# A nanobody against a Bifidobacterium YafQ family toxin

The target, a type II toxin-antitoxin system YafQ family toxin from an unclassified Bifidobacterium: MYELSFSKEFLRDAKKLKKKHYDMGKLYEVFHVLERGDAETLRRKYRDHQLKGDLKAYRELHVEADWLLIYRVEENILLITLMRTGSHDQLLR

The starting binder, a 115-residue nanobody: QVQLQESGGGLVQPGGSLRLSCAASGSDVDKYVVGWYRQPPGKQREWVATIWRQGFPSYADSVKGRFAISRDNAKNTVYLQMNDLKPEDTAVYYCNARRNGQTSWGQGTQVTVSS

Here is the predicted structure of the unmutated complex.
Amino acid sequence: MYELSFSKEFLRDAKKLKKKHYDMGKLYEVFHVLERGDAETLRRKYRDHQLKGDLKAYRELHVEADWLLIYRVEENILLITLMRTGSHDQLLR
Amino acid sequence: QVQLQESGGGLVQPGGSLRLSCAASGSDVDKYVVGWYRQPPGKQREWVATIWRQGFPSYADSVKGRFAISRDNAKNTVYLQMNDLKPEDTAVYYCNARRNGQTSWGQGTQVTVSS
Repeated sequence: MYELSFSKEFLRDAKKLKKKHYDMGKLYEVFHVLERGDAETLRRKYRDHQLKGDLKAYRELHVEADWLLIYRVEENILLITLMRTGSHDQLLR
Repeated sequence: QVQLQESGGGLVQPGGSLRLSCAASGSDVDKYVVGWYRQPPGKQREWVATIWRQGFPSYADSVKGRFAISRDNAKNTVYLQMNDLKPEDTAVYYCNARRNGQTSWGQGTQVTVSS
């Protein structure tokens, strides 16, 4: 069971998505899956994967097709930090 | 250390509504991730809803659209509004508060949905 931490950048991203009328309940559902550490659901439903290269400390999952959530896991203290969320265009700039 | 007391359970007809309360004492409830869980007769306890420290609500699929979790910091209380109740919602309902790897549980409140 993991504790979730919400970065300032993530909170700003989420506020923008809410103003754009995204279905925020879909994002909030992911929080419970992350807290449980349900790797099977993360892989199967959310296509969760480790990022490459300089970003290999981070993981990415898909809330929906073009709705990404980027996060970091610190296994030694059971902490997940939510870093960014949004579309590819918004996040990969 | 936070202490939790549930209230608001009772007997209700199918289609009816109840509001459960999870009153916190000993600490401010907004410092915690607070969840509602239920234990139906003869079954294991199952997750119902969570309110995260930032106020975001998460719901189990079985209650989505019918239940609403909320927090009132002035009353130091988390609520579960339960609408369109069904016999399968019959259970003892518990709240918990989680912080820094530690969890506190309430004693539970019985909800019975029956004609």

The site combined the target's N-terminal strand (E3, L4, F6) with a helical surface (L11, Y28, E29, F31, H32, E35), offering nonpolar and aromatic side chains alongside glutamates. In the binder's CDR2, W52 lay against target L4, F31 and E35, F56 sat among target F6, L11, Y28 and F31, and P57 and S58 met target Y28. Binder R53, K64 and R98 formed salt bridges with target E3, E29 and E35, respectively.

Numbering is sequential along each chain and follows no antibody scheme. All structures and binding outcomes here were computed, and none came from an experiment. Each round made substitutions in the parent sequence, the best binder up to that point.

## CDR2 and the target's aromatic patch

In round 1, F56->W with Q102->R appeared to boost predicted binding greatly. The larger indole kept the phenylalanine's partners, reached target F10 and A14, and hydrogen-bonded to target Y28. Binder position 102 had no steady contact before or after. Elsewhere, the backbone of binder G101 gained a hydrogen bond to target E3, while binder R53 lost its links to target E3 and L4. Fuller coverage of the patch may have helped, but neither substitution was tested alone. Both were carried forward.

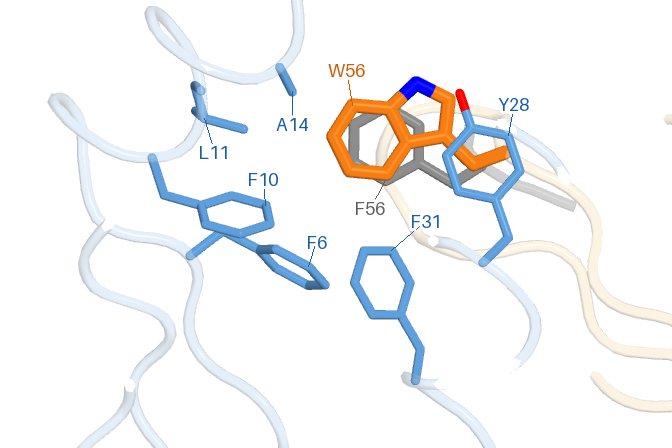
F56->W, with the old side chain gray, the new one orange, and target F6, F10, L11, A14, Y28 and F31 blue. Only one of the repeated predictions is pictured each time, with dashes for its possible hydrogen bonds; the discussion ignores those that don't recur across predictions.

In round 2, D30->S with S58->A was beneficial for modelled binding, and both joined the parent sequence. Serine 58 had hydrogen-bonded to the backbone of target Y28, whereas alanine simply rested against that residue. Position 30, in CDR1, had no lasting contact either way. Binder W52 exchanged target L4 for H32 and gained a hydrogen bond to target E35, while W56 let go of target A14. The serine's hydrogen bond was apparently dispensable.

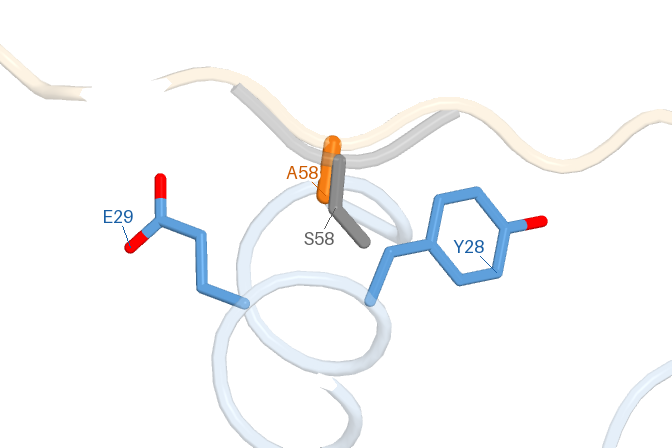
S58->A beside target Y28 and E29.

Against the parent sequence, round 3's W56->I and A58->S lost heavily on predicted binding. The tryptophan had touched target F6, L11, Y28 and F31, and the alanine target Y28, but the variant could not be placed reliably. Since serine 58 had been compatible with a defined complex earlier, suspicion fell mainly on replacing a broad ring with a branched aliphatic side chain.

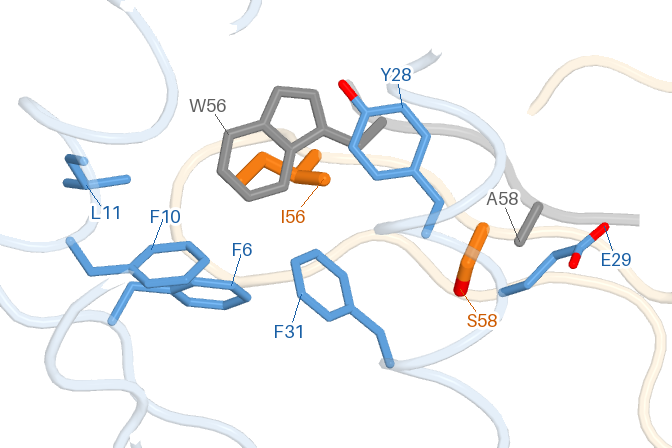
W56->I and A58->S with target F6, F10, L11, Y28, E29 and F31.

In round 4, the computed effect of W52->S with P57->K was strongly unfavorable. W52 had spanned target Y28, F31, H32 and E35, and P57 had leaned on target Y28. No credible binding mode remained. Serine offers little of an indole's surface, and lysine lacks proline's backbone constraint, so either could have contributed.

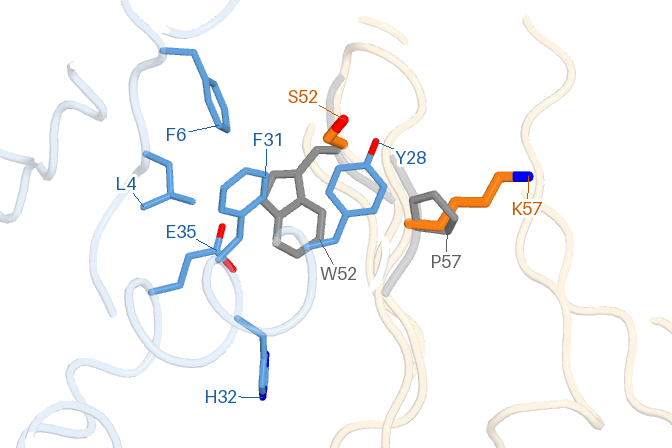
W52->S and P57->K laid onto the earlier design's pose, with target L4, F6, Y28, F31, H32 and E35.

Following K31->D and W56->F in round 5, the modelled complex was more stable, and this became the parent sequence. Phenylalanine retained target F6, L11, Y28 and F31 but gave up the hydrogen bond to Y28. Binder position 31 made no steady contact in either form. Binder W52 picked up target F6, and G101 lost its bond to target E3. These contacts did not explain the gain. With the ring swap now part of an improvement in each direction, both aromatics seemed acceptable, and neither was shown to be superior.

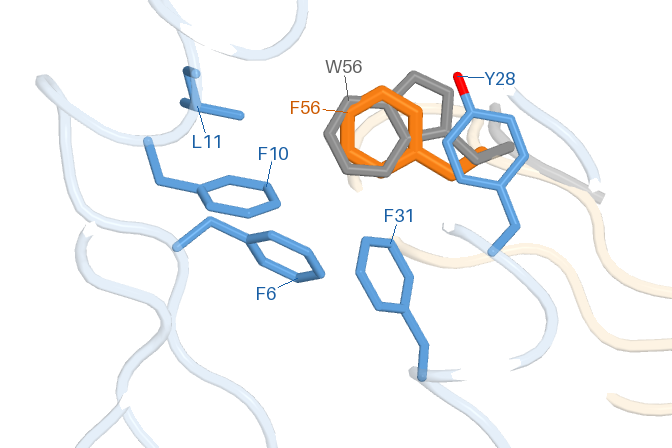
W56->F among target F6, F10, L11, Y28 and F31.

## Around target Y28 and F31

Round 6, Q54->E with A58->L, seemed to hurt predicted binding badly. Glutamate 54 kept the glutamine's contact with target F6 and added L11, while leucine 58 reached beyond target Y28 to E29 and H32. Binder R53 regained its links to target E3 and L4, and binder D61 no longer sat near the like-charged target E29, although W52 lost target F6. The added contacts brought no benefit overall, perhaps because leucine's bulk altered how the binder sat on the helix.

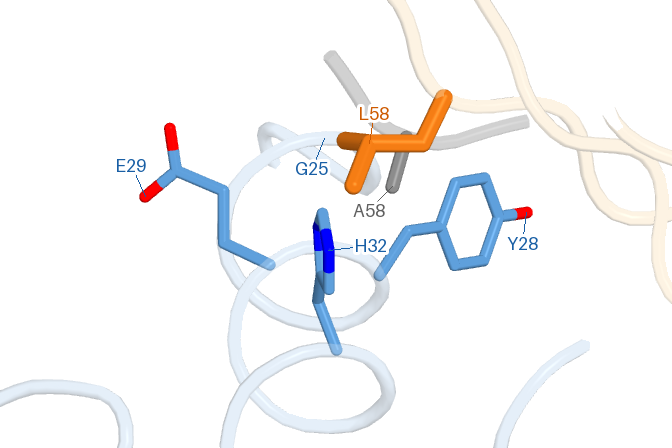
A58->L beside target G25, Y28, E29 and H32.

In round 7, P57->W with R99->K appeared to compromise computed binding severely. Despite its size, tryptophan only grazed target Y28, against which proline had nestled. Lysine 99 lost the arginine's marginal contact with target E3, and binder W52 again lost target F6. Proline's compact shape may have suited this spot better than a large ring.

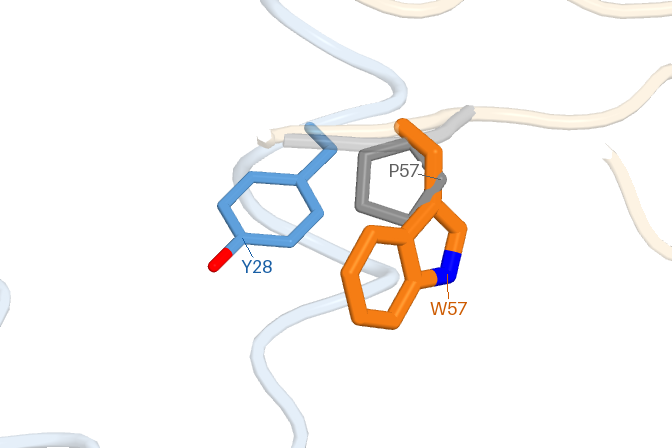
P57->W next to target Y28.

In round 8, W52->L with F56->E was very harmful to predicted binding. Between them, the two rings had covered target L4, F6, L11, Y28, F31, H32 and E35, and without them the binder found no well-defined position. Leucine cannot donate the indole's hydrogen bond, and burying a glutamate among nonpolar residues would probably be costly.

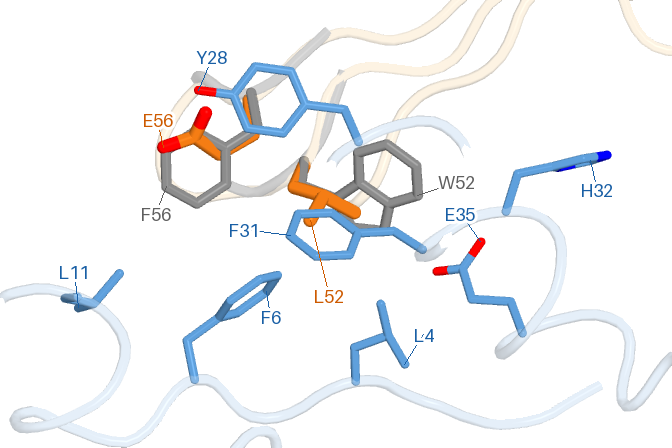
W52->L and F56->E laid onto the earlier design's pose, with target L4, F6, L11, Y28, F31, H32 and E35.

Round 9's F56->I and P57->Q fell far behind the parent sequence in expected binding. Both original residues had touched target Y28, with F56 also meeting target F6, L11 and F31. The new arrangement was too uncertain to read. This second setback involving isoleucine hinted that hydrophobicity alone was insufficient at 56, though the lost proline confounded the comparison.

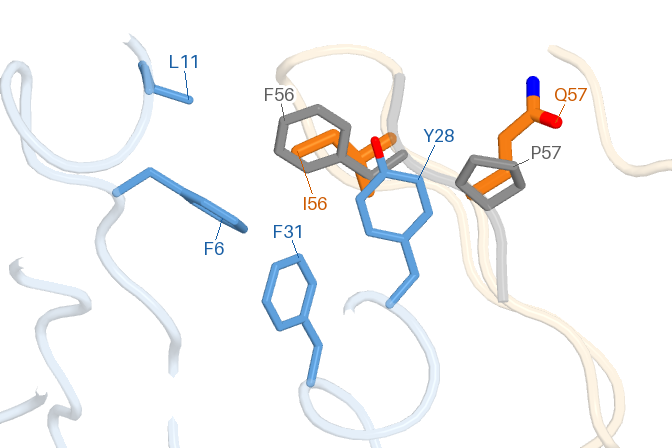
F56->I and P57->Q with target F6, L11, Y28 and F31.

In round 10, the predicted effect of F56->S with N100->T was highly unfavorable, leaving no dependable placement. Serine removed the ring that had sat in the target's aromatic patch. Binder N100 had bonded to target E3 through its backbone, which threonine could in principle also do, so the missing ring was the likelier cause.

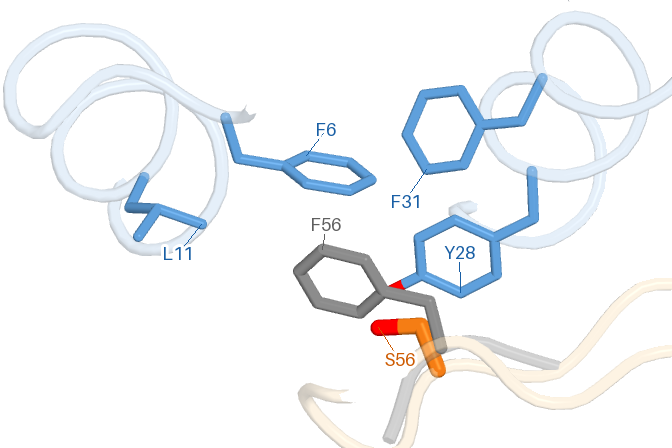
F56->S laid onto the earlier design's pose, with target F6, L11, Y28 and F31.

Following W52->S and P57->M in round 11, the computed complex was much less stable and its geometry unresolved. W52 had covered target L4, F6, F31 and H32 and hydrogen-bonded to E35, while P57 had met target Y28. Pairing serine 52 with a nonpolar methionine, in place of the earlier lysine, brought no rescue.

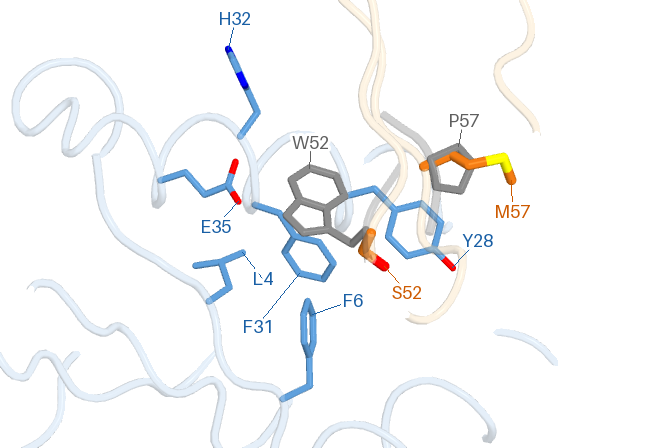
W52->S and P57->M laid onto the earlier design's pose, with target L4, F6, Y28, F31, H32 and E35.

## The acidic edges at target E3 and E29

Round 12, Y59->N with N100->I, seemed to hurt modelled binding greatly. Asparagine 59 brushed target Y28, where tyrosine had made no steady contact. Isoleucine 100 lay against target E3 without the former backbone hydrogen bond, and binder R98 lost a contact with target M1. Trading a polar bond for nonpolar contact with a glutamate was plausibly a poor exchange, although Y59 may also have supported the binder's own structure.

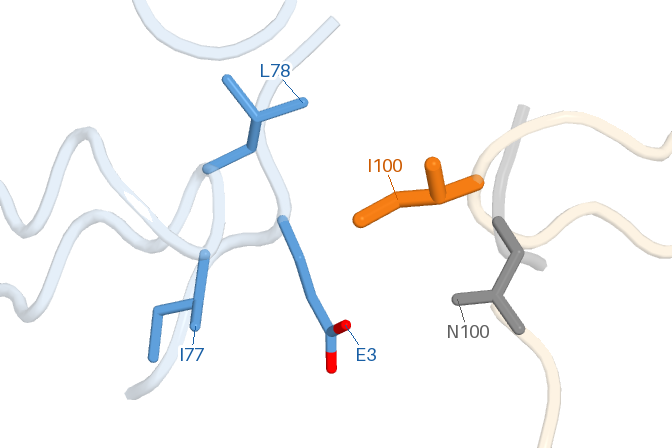
N100->I with target E3, I77 and L78, the old binder laid onto the new pose.

In round 13, P57->K with A58->L appeared to weaken predicted binding sharply. Lysine kept only a glancing version of proline's contact with target Y28, while leucine again spread to target E29 and H32. Target E29 lost both its unfavorable neighbor, binder D61, and its salt bridge to binder K64, suggesting a shift along this edge.

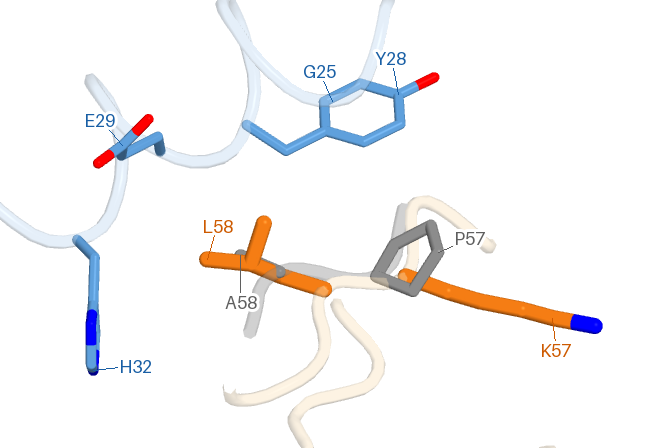
P57->K and A58->L beside target G25, Y28, E29 and H32.

In round 14, A58->L with Y59->F was very harmful to computed binding. Leucine once more extended from target Y28 to E29 and H32, and binder W52 lost target F6. Position 59 shed only a hydroxyl and had no steady contact either way. With so conservative a partner, this was the clearest suggestion that leucine was too large at 58.

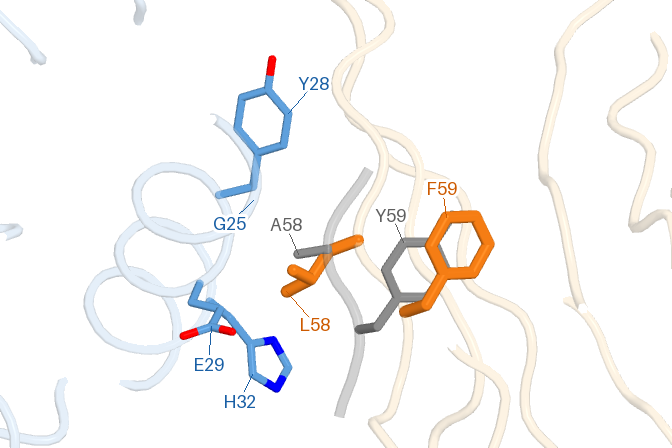
A58->L and Y59->F with target G25, Y28, E29 and H32.

## The target's N-terminal strand and its neighbors

Against the parent sequence, round 15's D28->A and Q54->E roughly tied on predicted binding and were not kept. Binder position 28 had no persistent contact before or after, and glutamate 54 lay against target F6 as glutamine had. Unless the two effects cancelled, glutamate was tolerated, which pointed further toward leucine 58 as the problem in round 6.

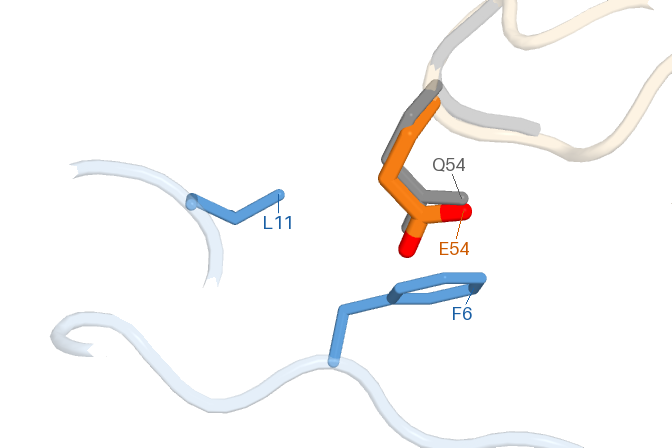
Q54->E beside target F6 and L11.

In round 16, the modelled effect of F56->L with G101->L was strongly unfavorable, and no convincing complex emerged. Leucine 56 may have been unable to reproduce the flat ring's fit among target F6, L11, Y28 and F31. Glycine 101 had only skimmed target E3, but a bulky replacement could also have distorted CDR3.

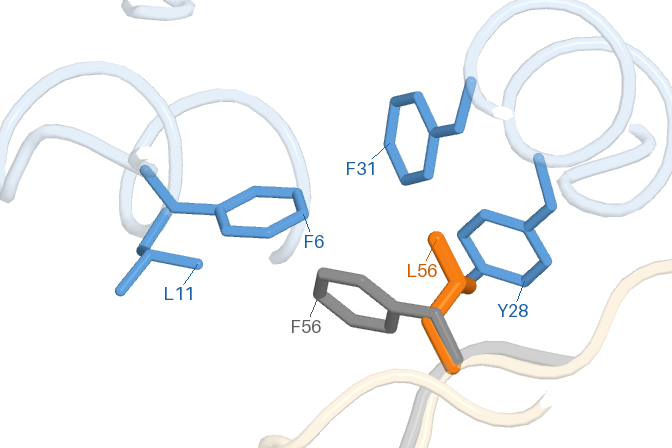
F56->L laid onto the earlier design's pose, with target F6, L11, Y28 and F31.

Following P57->Q and R98->W in round 17, the predicted complex was far less stable, with no trustworthy orientation. Proline had rested on target Y28, while arginine had touched target M1 and paired with target E35. Tryptophan cannot form that salt bridge, and glutamine may have loosened CDR2, but their effects could not be separated.

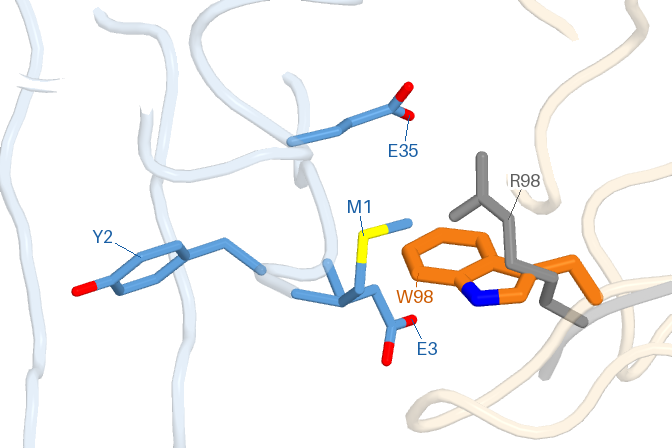
R98->W with target M1, Y2, E3 and E35.

## The whole interface

The best design overall came from round 5: QVQLQESGGGLVQPGGSLRLSCAASGSDVSDYVVGWYRQPPGKQREWVATIWRQGFPAYADSVKGRFAISRDNAKNTVYLQMNDLKPEDTAVYYCNARRNGRTSWGQGTQVTVSS

It carried D30->S, K31->D, S58->A and Q102->R, with position 56 back at phenylalanine. Its interface was confidently modelled, and its predicted binding was far better than that of the start. Of the changed residues, only A58 steadily touched the target, so direct contacts explained the improvement only in part.

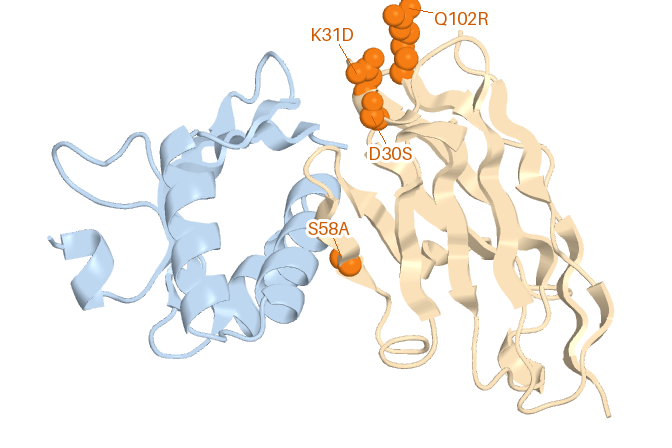
The final complex, with the target pale blue, the binder pale orange, and side chains that differ from the start as orange spheres.

For this target, the predictions favored an aromatic pair in CDR2: tryptophan at 52, covering target F31 and H32 and hydrogen-bonding to E35, and phenylalanine or tryptophan at 56, among target F6, L11, Y28 and F31. Against target Y28, they favored proline at 57 and a small residue such as alanine at 58. Binder position 54 appeared to accept glutamine or glutamate.

Around that core, the best model kept binder W47 against target H32, salt bridges from binder K64 and R98 to target E29 and E35, and a backbone hydrogen bond from binder N100 to target E3. Although substitutions always came in pairs, the predictions argued against nonaromatic residues at 52 or 56, replacing proline 57, leucine at 58 and, more tentatively, disturbing CDR3's polar contacts.